Researcher: The target is a DUF3718 domain-containing protein from Pseudidiomarina: MLFWGSKSTSALAIVFISFVLMSYTAPSHAQYRANGDDLALLFCSYVQANDSTGFRNALRDLRLRLRDIYPRVRCNGSSMIQFSASSNAYDIGRFIAHSVLIDDLYSSGDIAWVKNQEPTHPIAEVVRARSQAARSDR

The starting binder is a nanobody, numbered sequentially: EVQLVESGGGQVETGGSLRLSCQASGSLSDFYVMAWFRQRPGKEREFVATILQSSGSTTYGSSVKGRFTISRDNAKSTVYLQMNSLKPEDTAVYYCYALKGFVASWGQGTQVTVSS

Here is the predicted structure of the unmutated complex.
Amino acid sequence: MLFWGSKSTSALAIVFISFVLMSYTAPSHAQYRANGDDLALLFCSYVQANDSTGFRNALRDLRLRLRDIYPRVRCNGSSMIQFSASSNAYDIGRFIAHSVLIDDLYSSGDIAWVKNQEPTHPIAEVVRARSQAARSDR
Amino acid sequence: EVQLVESGGGQVETGGSLRLSCQASGSLSDFYVMAWFRQRPGKEREFVATILQSSGSTTYGSSVKGRFTISRDNAKSTVYLQMNSLKPEDTAVYYCYALKGFVASWGQGTQVTVSS
């Protein structure tokens, strides 16, 4: 009946339980953000919905240009162009691909991304055409 | 930061309806955007619906379009999500989201469970 002598280790168990409870109550419940950017979730949502009109209206209402958000908005680690492709969001994907600054296409990894896309991919075609035009214009 | 309080969650059978409410601690005119997101068991959070404050323009996720309707009542500082033709796949915690001054505020979530 001295199996209850393991109570001398209950202080360690209490410490472990308190540590687990503190980890379990981490502030993910108090401030929930997908990627730490307050705007990224909103714009990623418009992209996923293939809502080009809603996306443009949101930019206008917030008094933002696409160039103000494109480099810093990542959707599940991808650019908005790449995310539009994985979401089959061809209307908004083509709009963004036409509208993004050429330097941002390079810096966001979109030029590298198109190398792995089908030649006739509706969004990749726009990115390729932009890239080809920029090289021809030297 | 604005406080958002969701209500109207619960258990309902397949094909049923629920109406979620999100009451804001201030005037809705202070927000640029209000939205609903959800997190299904074992899944990442996903977009459900948005409403732009200035235009009233709405946008829906593909899995809910035609079944869910976002709306607002400015006098009550409340945003609604009418959920019709509910499916077991709609079982999730539903979160209210509001954007003010480029700072997002989130509700604590309300559970919706759709039984087969």
């Amino acid at each position: 009946m001295l199996f209850w002598g393991s109570k001398s280790t209950s202080a360690l168990a209490i410490v472990f339980i308190s540590f687990v409870l503190m980890s379990y109550t981490a502030p993910s419940h108090a401030q929930y953000r997908a990627n730490g950017d307050d705007l990224a979730l909103l714009f990623c949502s418009y992209v996923q919905a293939n809502d080009s009109t809603g996306f443009r209206n949101a930019l206008r209402d917030l008094r933002l240009r696409l160039r103000d958000i494109y480099p810093r908005v990542r959707c599940n680690g991808s650019s908005m162009i790449q995310f539009s492709a994985s979401s089959n969001a061809y209307d908004i994907g083509r709009f963004i691909a036409h509208s993004v600054l050429i330097d941002d296409l390079y810096s966001s990894g979109d030029i590298a991304w198109v190398k792995n896309q089908e030649p006739t991919h509706p969004i990749a075609e726009v990115v390729r055409a932009r890239s080809q035009a920029a090289r021809s214009d030297r | 930061e604005v406080q958002l309080v969701e209500s109207g969650g619960g258990q309902v059978e397949t094909g049923g309806s629920l109406r979620l409410s999100c009451q804001a601690s201030g005037s809705l005119s202070d927000f640029y955007v209000m939205a609903w997101f959800r997190q299904r068991p074992g899944k990442e959070r996903e977009f459900v619906a948005t409403i732009l404050q200035s235009s009233g323009s709405t946008t829906y996720g593909s899995s809910v379009k035609g079944r869910f309707t976002i709306s607002r009542d400015n006098a009550k500082s409340t945003v609604y999500l009418q959920m019709n033709s509910l499916k077991p796949e709609d079982t999730a915690v539903y979160y209210c989201y509001a954007l003010k001054g480029f700072v997002a505020s989130w509700g604590q979530g309300t559970q919706v469970t759709v039984s087969s």

Modeller: Every structure and binding outcome here is a prediction, and none is measured.

Researcher: Is binding lower or higher after changing F to W at binder position 102?

Modeller: Lower, as predicted. In CDR3, F102 rests against the target's L39, L62 and L64, whereas the variant cannot be placed reliably. The larger indole may fit poorly among these leucines. The starting design remains the parent.

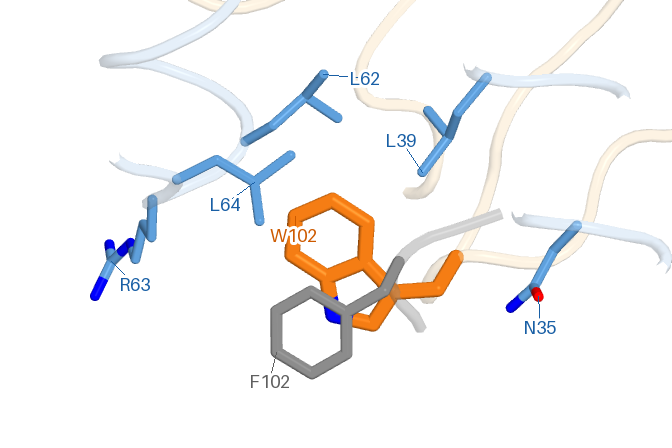
F to W at position 102 near target L39, L62 and L64, with the old side chain gray, the new one orange and target residues blue. Only one of the repeated predictions is pictured each time, with dashes for its possible hydrogen bonds; the text follows the consensus of the predictions, so the two can differ.

Researcher: Does Y to F at position 32 help or hurt?

Modeller: Neither, in the prediction. Y32 in CDR1 lies against target L62. In a shifted pose, F32 keeps that contact and also meets target D61. The hydroxyl seems dispensable, but the parent stays.

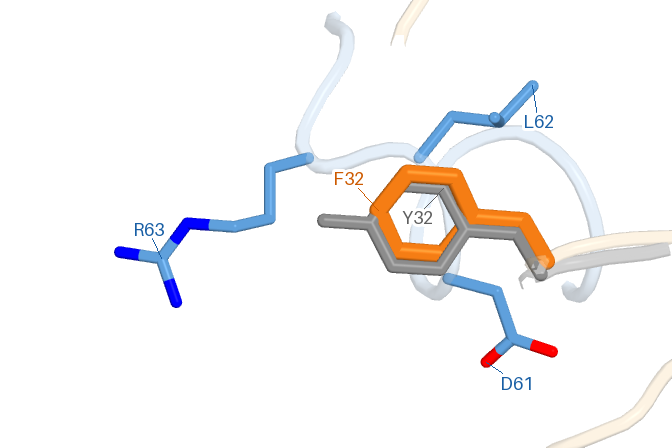
Y to F at position 32, beside target D61 and L62.

Researcher: Do V to L at position 33 and L to R at position 52 strengthen binding?

Modeller: No, predicted binding gets much weaker. The parent's V33 touches target L42, and its L52 meets target N57 and A58. The variant has no dependable pose. Crowding or a partly buried charge could be responsible, and neither substitution is kept.

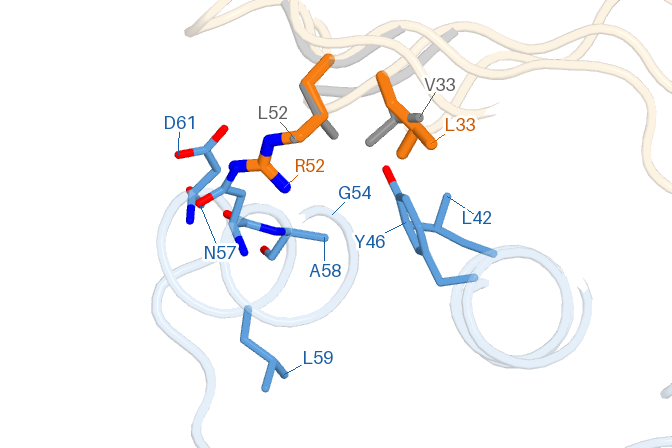
V to L at position 33 and L to R at position 52, overlaid on the parent's pose near target L42, N57 and A58.

Researcher: With Y to F at position 97 and A to R at position 104, is binding tightened or loosened?

Modeller: Greatly loosened, by the look of the prediction. Both CDR3 residues engage target D38: Y97 hydrogen-bonds to its backbone and A104 nestles against it. The variant's placement is uncertain, but phenylalanine lacks the bonding hydroxyl, and arginine may be too bulky despite its complementary charge.

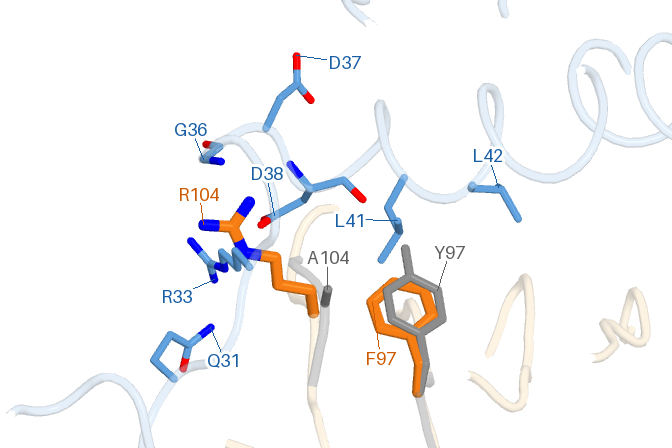
Y to F at position 97 and A to R at position 104, overlaid on the parent's pose around target D38.

Researcher: Is binding lower or higher after L to I at position 28 and Y to H at position 32?

Modeller: Much higher in the model, so this becomes the parent. The pose shifts, yet position 28 still has no stable target contact, and H32 meets target L62 as tyrosine does. The contacts don't explain the gain, and neither substitution can take sole credit.

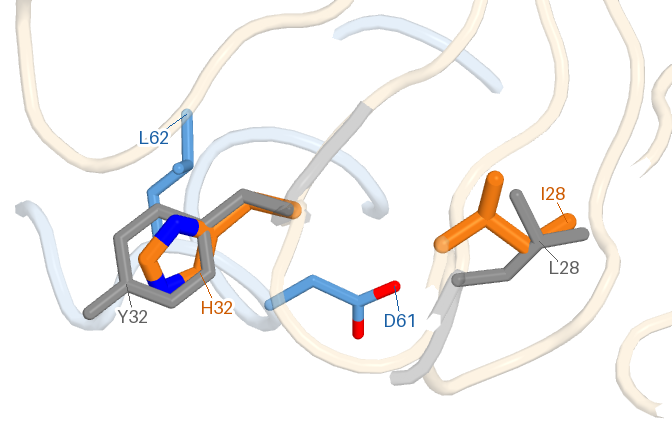
L to I at position 28 and Y to H at position 32 in the new pose, with target D61 and L62.

Researcher: Does H to F at position 32 help or hurt?

Modeller: It hurts predicted binding badly. H32 sits against target L62, while the variant finds no convincing placement. Phenylalanine is as good as tyrosine in the starting design, so histidine's smaller, polar ring may offer something both lack.

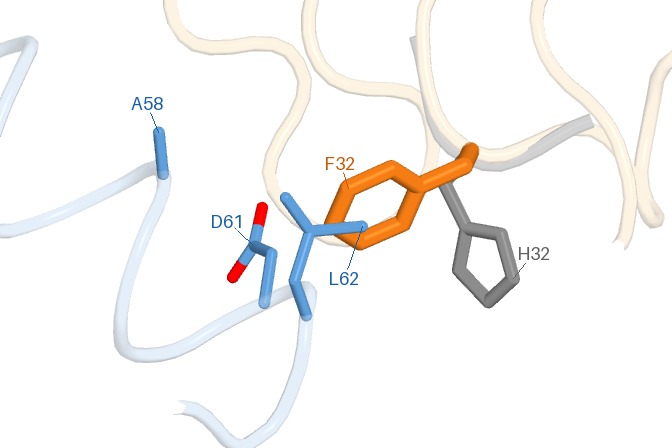
H to F at position 32, overlaid on the parent's pose near target A58, D61 and L62.

Researcher: Do L to I at position 52 and S to T at position 54 strengthen binding?

Modeller: No, computed binding is far weaker. In CDR2, L52 covers target N57 and A58, and S54 grazes target D61. The new contacts are unresolved. Both substitutions add branching next to the backbone, which may distort the loop.

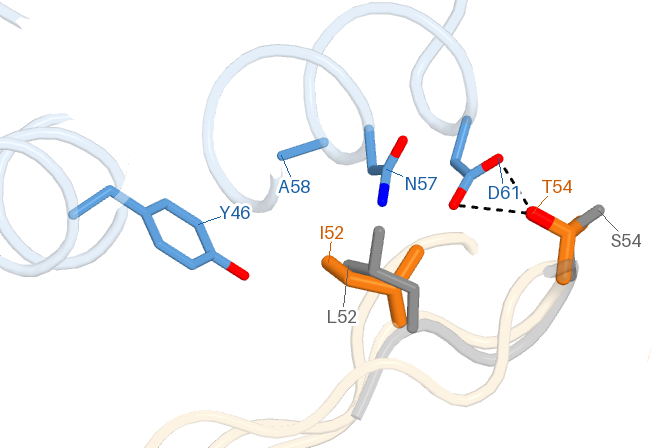
L to I at position 52 and S to T at position 54, near target N57, A58 and D61.

Researcher: With S to N at position 57 and L to K at position 99, is binding tightened or loosened?

Modeller: Sharply loosened, the model suggests. Binder S57 only brushes target N57, as binder L99 does target L39 and L42. No reliable pose emerges for the variant. A charge beside those leucines could be costly, though lysine's effect isn't isolated.

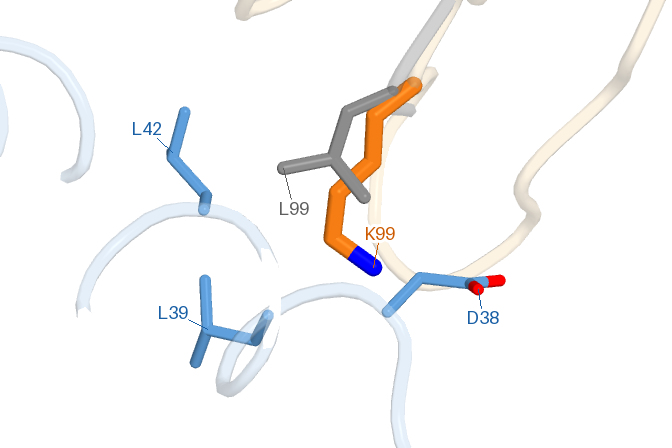
L to K at position 99, overlaid on the parent's pose near target D38, L39 and L42.

Researcher: Is binding lower or higher after T to H at position 59 and F to H at position 102?

Modeller: Far lower, by prediction. T59 contacts target Y46 and hydrogen-bonds to target D51, while F102 leans on target L39. The variant's pose is unclear. Histidine might spoil the bond geometry at one site or be too polar at the other.

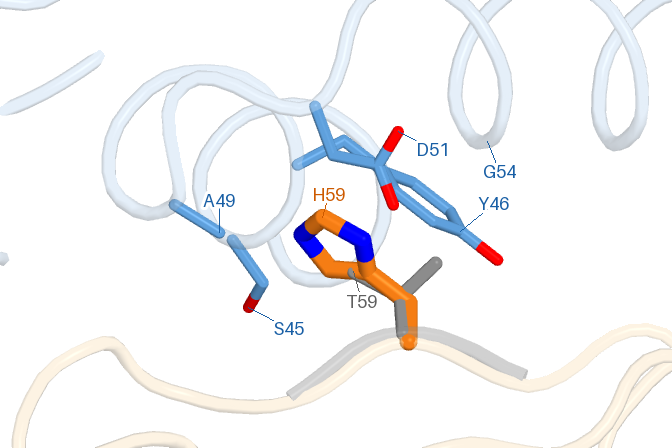
T to H at position 59, overlaid on the parent's pose near target Y46 and D51.

Researcher: Do T to W at position 50 and F to N at position 102 help or hurt?

Modeller: They hurt modelled binding severely. T50 hydrogen-bonds to target Y46, but W50 meets target L41 and S45 in a shifted pose. N102 loses phenylalanine's hold on target L39. Binder L52 also leaves target A58, and T59 loses its packing and bond with target D51, suggesting the disruption spreads.

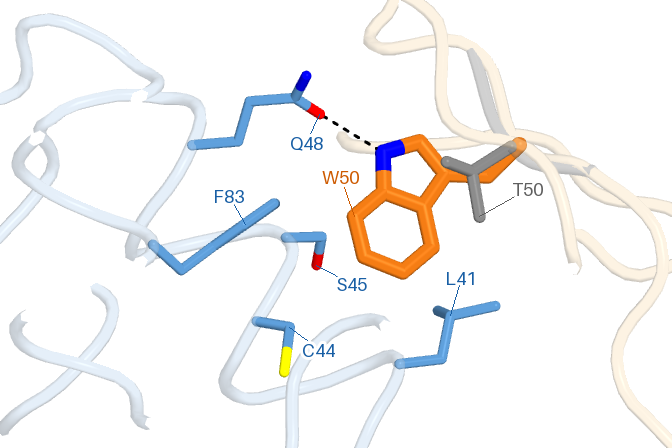
T to W at position 50 in the new pose, near target L41 and S45.

Researcher: Does V to N at position 103 strengthen binding?

Modeller: No, it is predicted to get much weaker. Neither residue keeps a steady contact with the target, so the contacts offer no explanation.

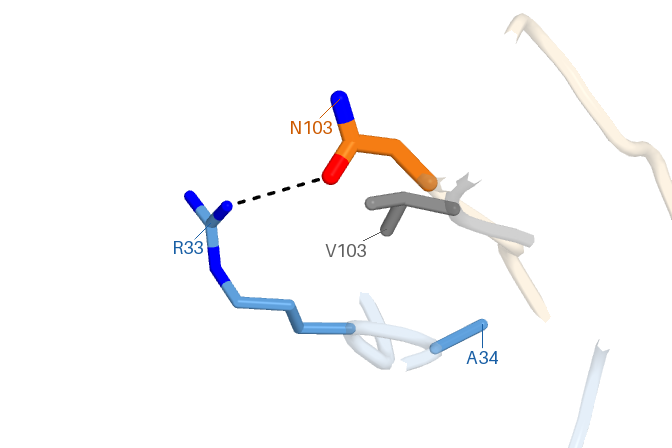
V to N at position 103 in the new pose, with target R33 and A34.

Researcher: With L to Y at position 52, is binding tightened or loosened?

Modeller: Much loosened, going by the model. Leucine lies on target N57 and A58, whereas tyrosine meets target S45 and Y46 as the pose moves. Binder L99 gains packing against target L42, but target Y46 loses its bond to T50 and its contact with T59. The ring may be too large for leucine's site.

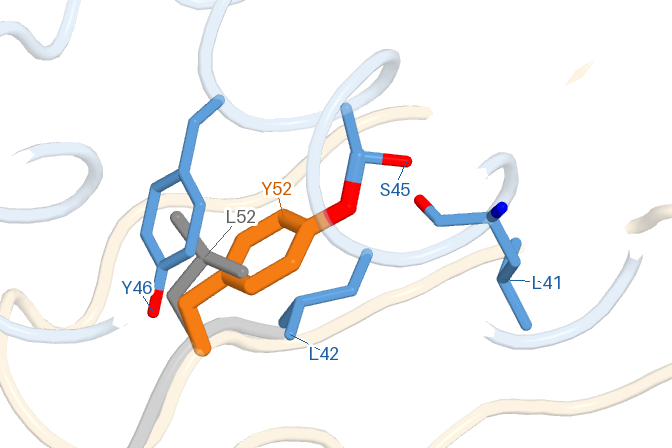
L to Y at position 52 in the new pose, near target S45 and Y46.

Researcher: Is binding lower or higher after V to R at position 103?

Modeller: Higher, as computed, making this the parent. The pose shifts, but arginine, like valine, has no lasting target contact. Given asparagine's result, polarity alone can't explain it. An indirect effect on CDR3 is possible.

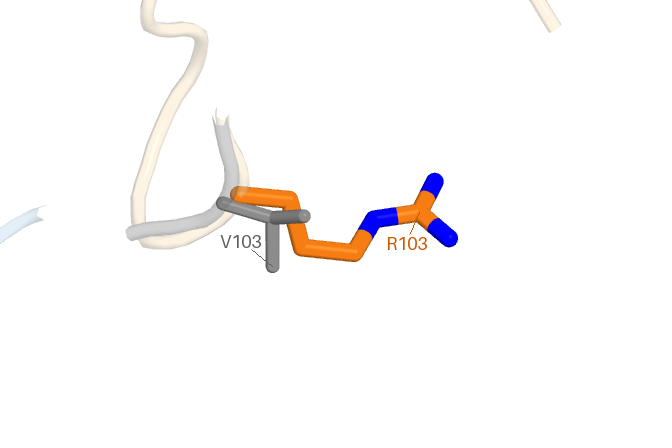
V to R at position 103 in the new pose, with no target residue close enough to show.

Researcher: Do S to H at position 55 and A to F at position 104 help or hurt?

Modeller: They are expected to hurt greatly. S55 skims target D61, while A104 fits against target D38 and bonds to it through the binder's backbone. The variant has no trustworthy placement. A ring at 104 might block that close approach, though histidine could also contribute.

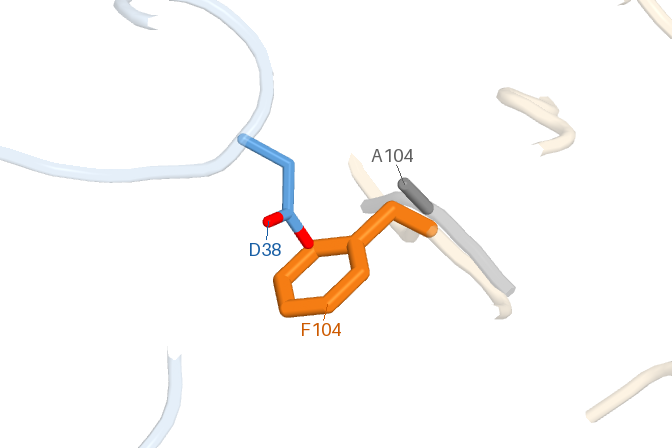
A to F at position 104, overlaid on the parent's pose beside target D38.

Researcher: Do V to L at position 33 and Y to I at position 97 strengthen binding?

Modeller: No, modelled binding weakens greatly. V33 meets target L42, and Y97 lies against target D38, bonding to its backbone. The variant's contacts are uncertain, but isoleucine's side chain cannot make that bond, and leucine may crowd its site.

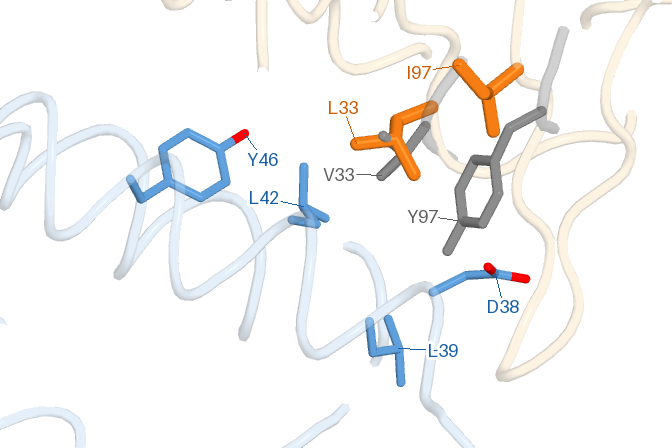
V to L at position 33 and Y to I at position 97, near target D38 and L42.

Researcher: With M to F at position 34, is binding tightened or loosened?

Modeller: Tightened, by the look of the prediction, and this becomes the parent. Neither residue steadily touches the target, though the pose shifts. This position usually faces a nanobody's core, so phenylalanine may adjust how CDR1 sits.

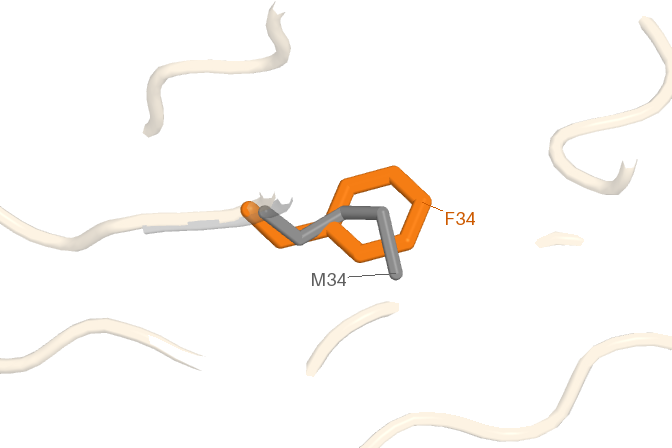
M to F at position 34, with no target residue close enough to show.

Researcher: Is binding lower or higher after V to A at position 33?

Modeller: Lower in the prediction, so valine stays. Alanine still touches target L42, but binder T50 now also meets that leucine and loses its hydrogen bond to target Y46. Valine's bulk may help keep T50 aligned with its partner.

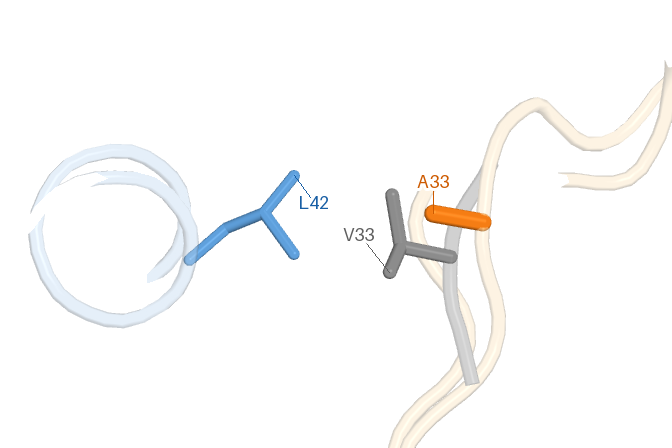
V to A at position 33, beside target L42.

Researcher: Which design is best overall?

Modeller: The one carrying I28, H32, F34 and R103, predicted to bind far better than the start: EVQLVESGGGQVETGGSLRLSCQASGSISDFHVFAWFRQRPGKEREFVATILQSSGSTTYGSSVKGRFTISRDNAKSTVYLQMNSLKPEDTAVYYCYALKGFRASWGQGTQVTVSS

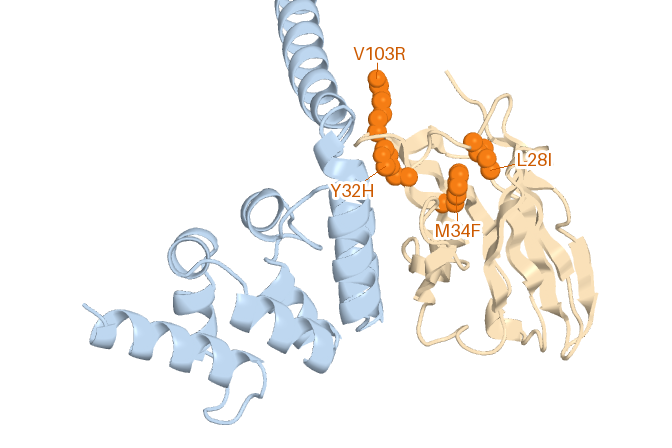
The final complex, with the target pale blue, the binder pale orange and side chains that differ from the start as orange spheres.

Researcher: What does this target want from a binder?

Modeller: The predictions favor covering its leucines with mostly nonpolar side chains. In the confidently modelled final interface, framework F37 and W106 cover target L41, V33 meets target L42, H32 and L99 meet target L62, and F102 meets target L39 and L64. Nearby, binder F47 rests on target S45 and A49, and binder L52 on target N57 and A58.

They also favor hydroxyls for hydrogen bonding: T50 to target Y46, S54 to target D61, T59 to target D51 and Y97 to the backbone of target D38. Small A104 bonds to that same aspartate through its own backbone. Without steady target contacts, F34 and R103 each improve predicted binding too.

The substitutions to avoid are phenylalanine at 32, alanine at 33, tyrosine at 52, tryptophan at 102 and asparagine at 103. Extra bulk at 33, 50, 59 or 104, charge at 52 or 99, polar residues at 102 and losing the hydroxyl at 97 also look unfavorable, though that evidence comes only from paired substitutions.